Interviewer: The target is a DUF3052 domain-containing protein from Mobiluncus: MTTNDSAAKAQSQHKDLNDGLGFQPGEIVQEFYYDDDVDETLRDNIETLLGTQLVDEDYRDVSDGAIIWWRAEDGEVDDLADLLVDAAGNLDNGGLIWVLVPKAGAKNTVATQFVEEAAKTAGLRVLSSSHVSAQWLGIRLQSRGSNR

The starting design is a 93-residue minibinder: SERYERIAEKAEELAEEIEELLKNPEDEEAVEEANEKAHRAVRLLRRLRPRIIARGGPPRLPFAFGHPGKPRRRKVTPEDVEEFKELLEVVKQ

Co-folded model of the target and the binder:
Amino acid sequence: MTTNDSAAKAQSQHKDLNDGLGFQPGEIVQEFYYDDDVDETLRDNIETLLGTQLVDEDYRDVSDGAIIWWRAEDGEVDDLADLLVDAAGNLDNGGLIWVLVPKAGAKNTVATQFVEEAAKTAGLRVLSSSHVSAQWLGIRLQSRGSNR
Amino acid sequence: SERYERIAEKAEELAEEIEELLKNPEDEEAVEEANEKAHRAVRLLRRLRPRIIARGGPPRLPFAFGHPGKPRRRKVTPEDVEEFKELLEVVKQ
Repeated sequence: MTTNDSAAKAQSQHKDLNDGLGFQPGEIVQEFYYDDDVDETLRDNIETLLGTQLVDEDYRDVSDGAIIWWRAEDGEVDDLADLLVDAAGNLDNGGLIWVLVPKAGAKNTVATQFVEEAAKTAGLRVLSSSHVSAQWLGIRLQSRGSNR
Repeated sequence: SERYERIAEKAEELAEEIEELLKNPEDEEAVEEANEKAHRAVRLLRRLRPRIIARGGPPRLPFAFGHPGKPRRRKVTPEDVEEFKELLEVVKQ
């Protein structure tokens, strides 16, 4: 008797850099705090997967996910928590939020614990972390679902 | 809200620092520091957009400040600083 564990394998593959950060074609993903220090290759790969451009902070409709580029200079834990609340405010049920921080050792990095505390304050689940590019670490969060 | 006022206060400090740095346009280090501060100021302005819109400000931020999708670094100018200050006045109405 063999067990088909396709769901567990799909969850593991969503941790890989090659799975498009868990976003799917046709999804609307909102981007926060874009600037000239972002990884443009990573950004382009995400837009190619989605088949459309990322929407910016002015987007006021339902989104399926969000990406936040965060540097230490952008504020304290409570400031990130407020931004996470903004991102979650447009987000559909179970949508993913990726907080991208400069890698350890880089100027303006923050510890993973900084992001985890902000997520806890904002009421978001911390799912995983991964190196999403050579310069950026991603922390994957999930919004609370429709159980509200 | 107290949070918008705190963000606006940080943005005003940046605007003043940028203005002071630009008094020495021949100082390459001062200009580069002004540019770095301008990028941070634009990120703060994006956080203030709901207040700006609610108080009758422009529905979109001007393209002059490092617009997403066209990330070309350019030098901040005194005109950029005046535009930034005008938006902050809307926040403070």

How does it sit?

Designer: It presents basic side chains to a largely acidic surface. On the binder's second helix, Arg43 forms salt bridges with the target's Asp35, Glu73 and Asp74, Arg46 with Glu57, Arg47 with Asp86, and Arg49 with Asp58. Its first helix reaches the target's Asp79 and Asp82, while a loop lies against Tyr34 and Asp36. All structures and binding effects here are computed, not measured.

Interviewer: What does Arg43Glu do in the binder's second helix?

Designer: It is expected to reduce affinity sharply, and no reliable pose emerges. Besides its salt bridges, arginine packs against the target's Tyr33 and Arg71. Glutamate would put negative charge among carboxylates, which probably repel it.

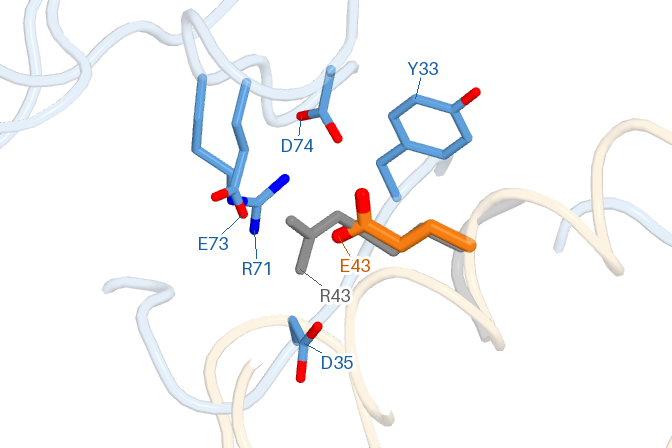
Arg43Glu overlaid on the earlier pose near Tyr33, Asp35, Arg71, Glu73 and Asp74, with the old side chain gray, the new orange and target residues blue. In every panel, a dashed line is a polar contact in that particular model; a bond that most other predictions lack is treated as absent in the text.

Interviewer: And Pro68Val with Gly69Trp, in the loop?

Designer: This candidate is predicted to bind much worse and has no convincing placement. Pro68 rests against the target's Tyr34, while Gly69 has no stable contact. Replacing a rigid proline and a flexible glycine may reshape the loop, though either substitution could be responsible.

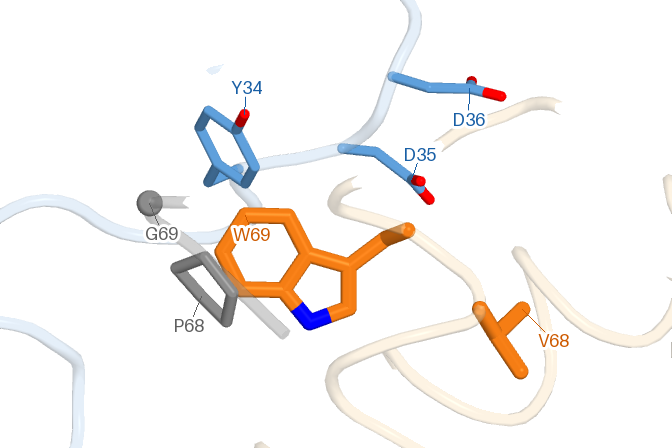
Pro68Val and Gly69Trp overlaid on the earlier pose near the target's Tyr34, Asp35 and Asp36.

Interviewer: What about Pro68Gly with Arg73Gln, also in the loop?

Designer: It comes out far behind in the prediction, again with an uncertain pose. Glycine lacks the ring that meets the target's Tyr34, and neutral glutamine cannot reproduce Arg73's salt bridge to the target's Asp36. Both losses may matter.

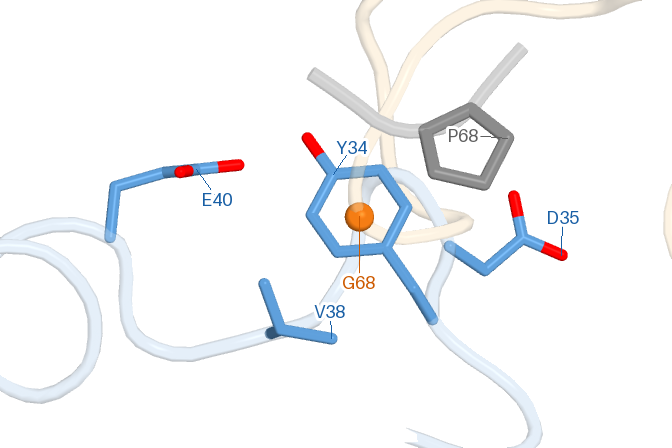
Pro68Gly overlaid on the earlier pose near the target's Tyr34 and Asp35.

Interviewer: How does the loop substitution Gly66Glu fare?

Designer: It is expected to enhance affinity and becomes the template, the design that further substitutions build on. Neither residue touches the target consistently. Elsewhere, the binder's Pro50 now packs against Arg60, while its Arg6 loses a salt bridge to Asp79 and its Pro68 leaves Tyr34. These contacts don't clearly explain the gain.

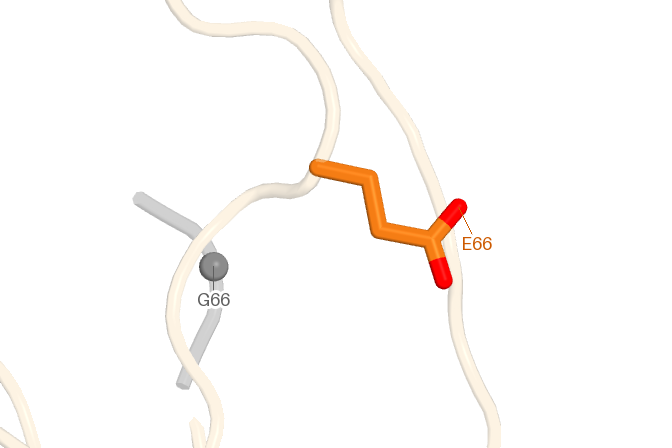
Gly66Glu, with the old binder overlaid on the new pose and no target residue close enough to show.

Interviewer: What happens with Pro50Ala, in the second helix?

Designer: The candidate is predicted to bind far worse, with no dependable pose. Alanine offers less surface to the target's Arg60 and frees the backbone from proline's constraint. Either could matter in this template.

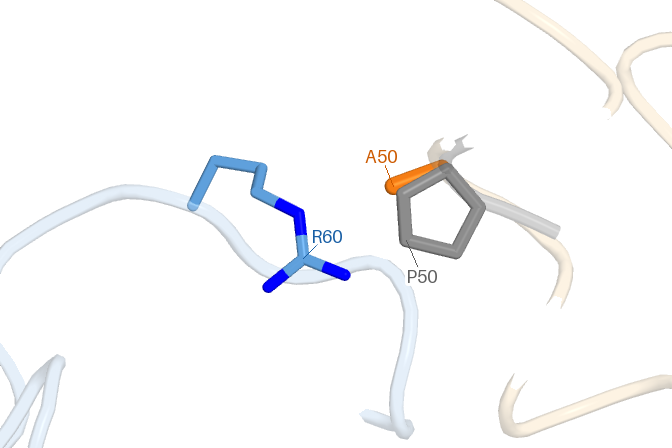
Pro50Ala overlaid on the earlier pose beside the target's Arg60.

Interviewer: And Glu13Arg in the first helix, with Arg40Ile in the second?

Designer: The pair comes out ahead in the prediction and is carried forward. Position 13 makes no lasting contact either way. Isoleucine packs against the target's Glu73 as arginine does, suggesting that this contact needs no charge. The binder's Lys10 gains a hydrogen bond to Asp74's backbone, and its Glu36 a salt bridge to Lys107. Neither substitution can be credited alone.

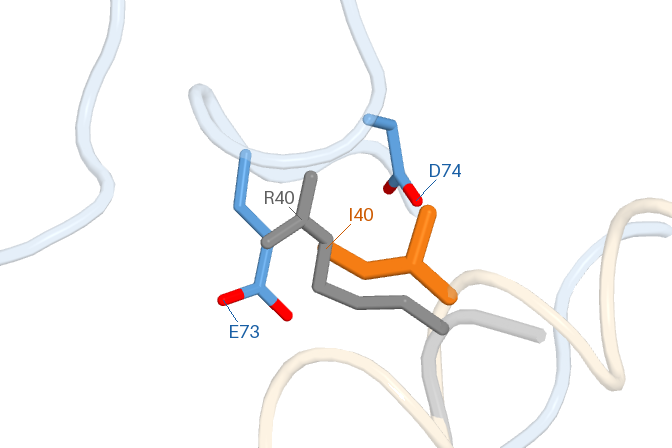
Arg40Ile beside the target's Glu73 and Asp74.

Interviewer: What about Glu36Asn in the second helix, with Lys70Arg in the loop?

Designer: Predicted affinity is essentially unchanged, so the template stays. Asparagine gives up the salt bridge to the target's Lys107, while position 70 goes from grazing the target's Asp36 to grazing Tyr34. That bridge appears dispensable, unless Arg70 compensates.

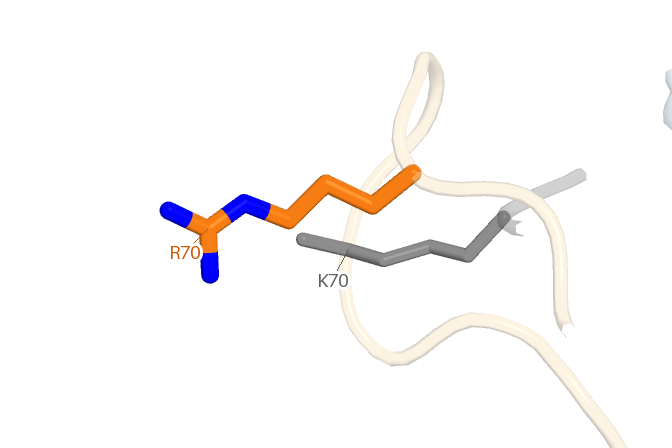
Lys70Arg, with no target residue close enough to show.

Interviewer: How about Arg46Tyr in the second helix, with Arg72Met in the loop?

Designer: Together they are expected to reduce affinity greatly. Arg46 lies against the target's Glu57, whereas tyrosine finds no stable partner. Position 72 has none before or after. The binder shifts, losing the bonds made by its Lys10 and Glu36. Removing positive charge plausibly weakens attraction to this acidic surface.

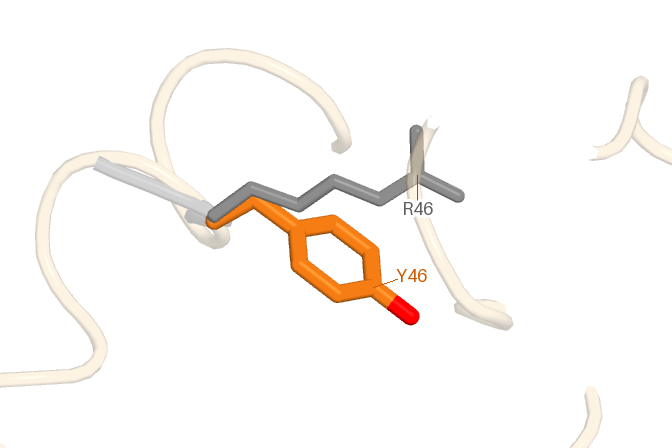
Arg46Tyr, with the old binder overlaid on the new pose and no target residue close enough to show.

Interviewer: And Leu44Lys with Pro50Ala, both in the second helix?

Designer: This candidate is predicted to bind better and becomes the template. Leucine only brushes the target's Tyr33, but lysine donates a hydrogen bond to Asp74's backbone, a contact the binder's Lys10 now loses. Ala50 lightly touches the target's Asp58 and Arg60. The binder's Arg46 gains a salt bridge to Glu57, and its Pro71 packs against Asp36. Given Pro50Ala's earlier result, its effect seems to depend on context, perhaps Lys44 or the intervening substitutions.

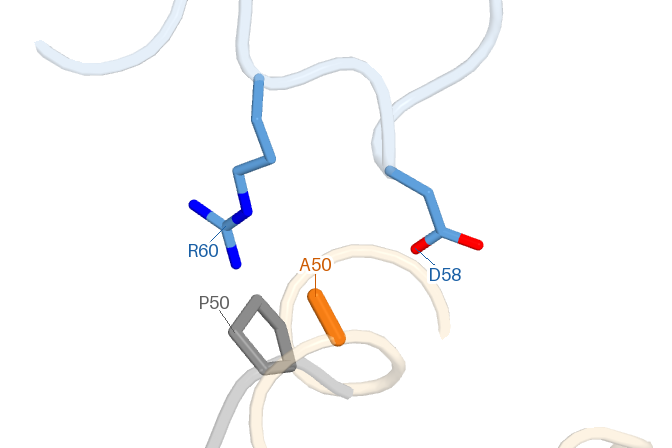
Pro50Ala beside the target's Asp58 and Arg60.

Interviewer: What do Ile7Leu in the first helix and Ala41Leu in the second do?

Designer: They are expected to enhance affinity, and both join the template. Leu7 just reaches the target's Tyr33, where isoleucine has no regular contact, and position 41 still has no target partner. Better packing within the binder is conceivable, but the interface explains little.

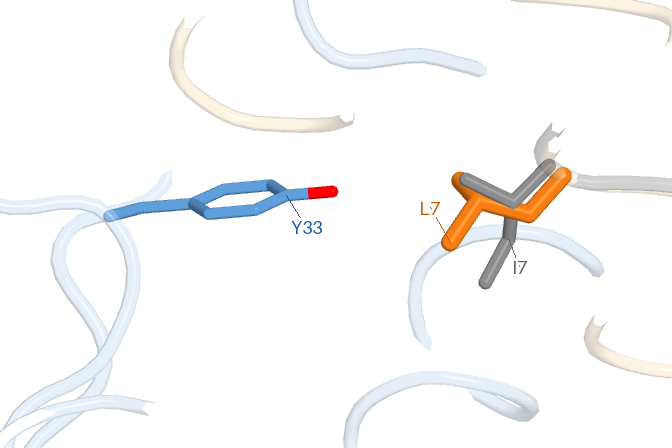
Ile7Leu beside the target's Tyr33.

Interviewer: What about Arg43Trp with Arg46Tyr?

Designer: The prediction puts this candidate far behind. The arginines' salt bridges disappear, as does Arg46's hydrogen bond to the target's Tyr34 backbone. In a different pose, tryptophan merely skims the target's Glu57 and Leu83, and tyrosine skims Tyr33. Aromatic bulk seems a poor replacement for charge here.

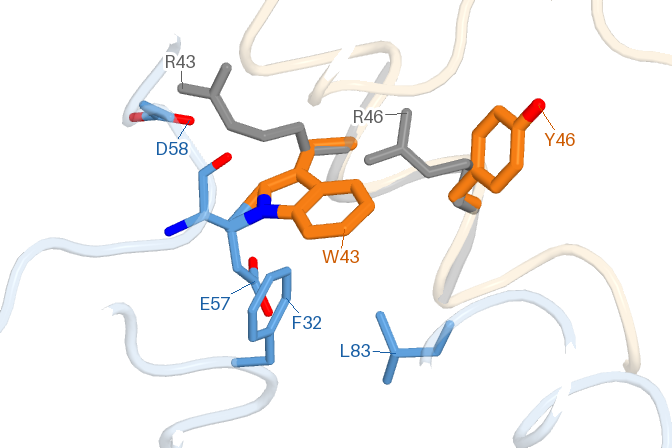
Arg43Trp and Arg46Tyr near the target's Phe32, Glu57, Asp58 and Leu83, with the old binder overlaid on the new pose.

Interviewer: And Ile40His with Arg47Tyr, in the same helix?

Designer: The pair is predicted to bind much worse. His40 keeps the packing against the target's Glu73 and adds a hydrogen bond to its backbone. Tyr47 retains contact with the target's Tyr33 and Leu83 and adds Phe32, but loses the hydrogen bond to Tyr33 and trades the Asp86 salt bridge for a hydrogen bond. The binder's Arg6 gains a salt bridge to Asp79, while its Arg3, Lys10 and Glu36 lose contacts. Extra packing may not repay the lost charge, although histidine could share the blame.

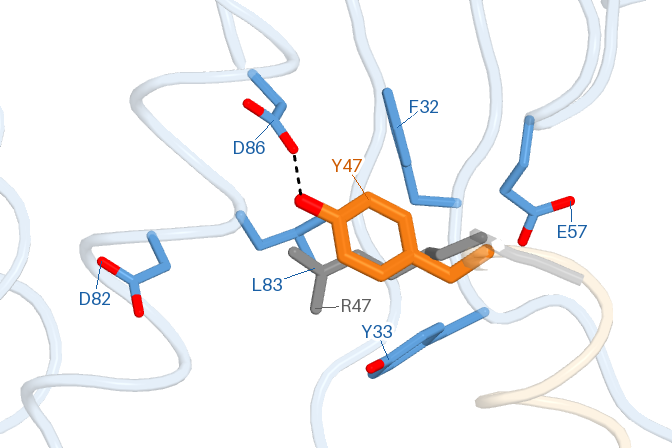
Arg47Tyr among the target's Phe32, Tyr33, Leu83 and Asp86.

Interviewer: How does Arg43Tyr fare with Arg49Lys, further along that helix?

Designer: They are expected to reduce affinity substantially, and the binder docks differently. Tyr43 lies against the target's Tyr34 and Asp35 without arginine's salt bridges. Lys49 stays positive yet loses those to the target's Asp56 and Asp58, which may reflect its shorter reach or simply the altered pose.

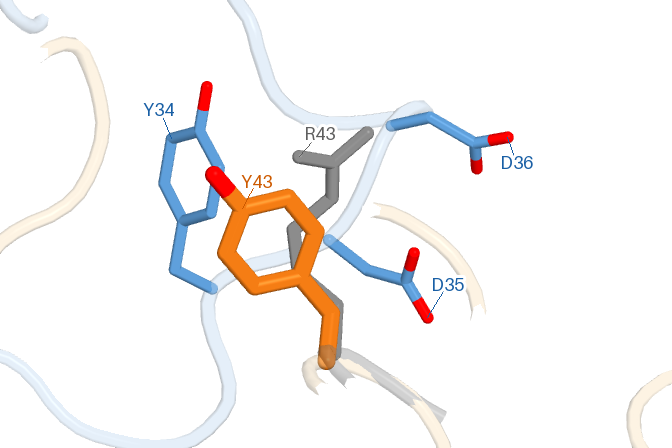
Arg43Tyr near the target's Tyr34, Asp35 and Asp36, with the old binder overlaid on the new pose.

Interviewer: What about Arg43Glu with Gly69Lys in the loop?

Designer: It comes out far behind in the prediction. The pose changes, and Glu43 leaves the acidic cluster to rest against the target's Tyr34. Gly69's backbone hydrogen bond to Tyr34 is lost. Lysine instead pairs with the target's Glu40 and presses against the target's own, like-charged Arg43. Charge reversal at binder position 43 is again the likely problem.

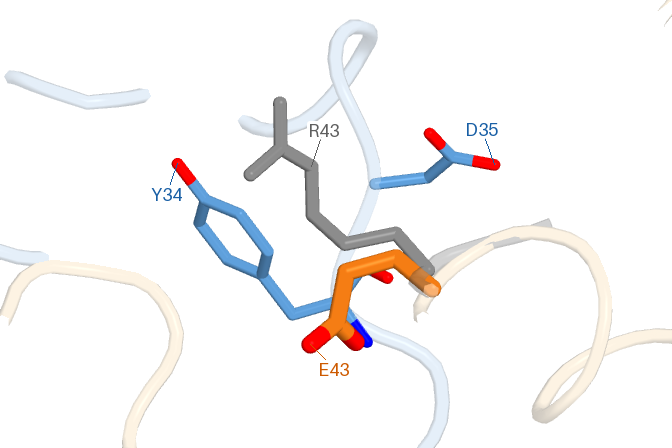
Arg43Glu near the target's Tyr34 and Asp35, with the old binder overlaid on the new pose.

Interviewer: And Tyr4Ala with Arg6Val, in the first helix?

Designer: This candidate is predicted to bind worse. The short, nonpolar side chains give up Tyr4's hydrogen bond to the target's Asp86 and Arg6's salt bridge to Asp82. The binder's Arg3 and Arg47 make new bonds to Asp82, perhaps softening the loss.

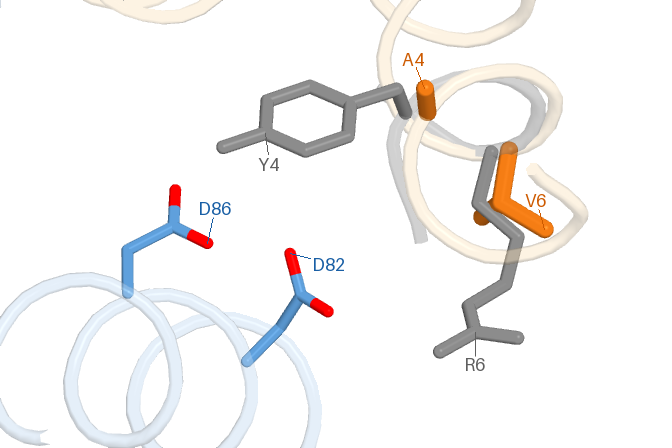
Tyr4Ala and Arg6Val near the target's Asp82 and Asp86.

Interviewer: Which design is best overall?

Designer: The template carrying Ile7Leu, Glu13Arg, Arg40Ile, Ala41Leu, Leu44Lys, Pro50Ala and Gly66Glu. It is predicted to bind far better than the start, with a confidently modelled interface.

Its sequence is: SERYERLAEKAERLAEEIEELLKNPEDEEAVEEANEKAHILVRKLRRLRARIIARGGPPRLPFAFEHPGKPRRRKVTPEDVEEFKELLEVVKQ

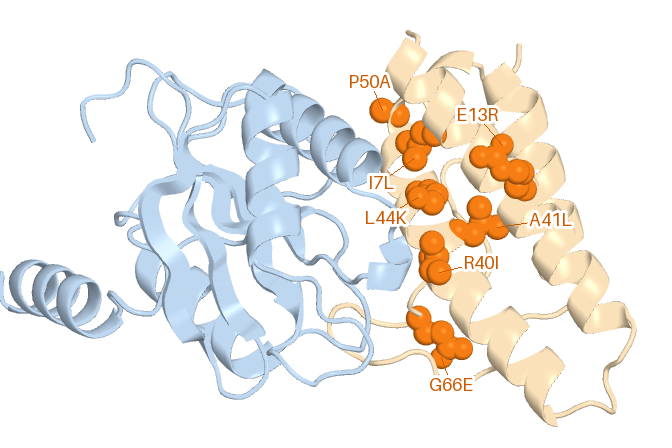
The final complex, with the target pale blue, the binder pale orange and side chains that differ from the start as orange spheres.

Interviewer: What does this target want from a binder?

Designer: The predictions favor a second helix rich in arginine. Arg43, facing the target's Asp35, Glu73 and Asp74, has the clearest support. Binder positions 46, 47 and 49 also appear to suit arginine, although they change only alongside other substitutions. The best design adds nonpolar packing at 40 and a hydrogen-bonding lysine at 44. In its first helix, Arg3, Tyr4, Arg6 and Lys10 supply charges and hydrogen-bond donors for the target's Asp79, Asp82 and Asp86, while in its loop, Phe65 and Gly69 meet Tyr34 and Pro71 meets Asp36.

The predictions argue against an acid at binder position 43, aromatics at 43, 46 or 47, and trimming Tyr4 and Arg6 together. They also suggest keeping Pro68 and Gly69, and judging position 50 together with the rest of the sequence.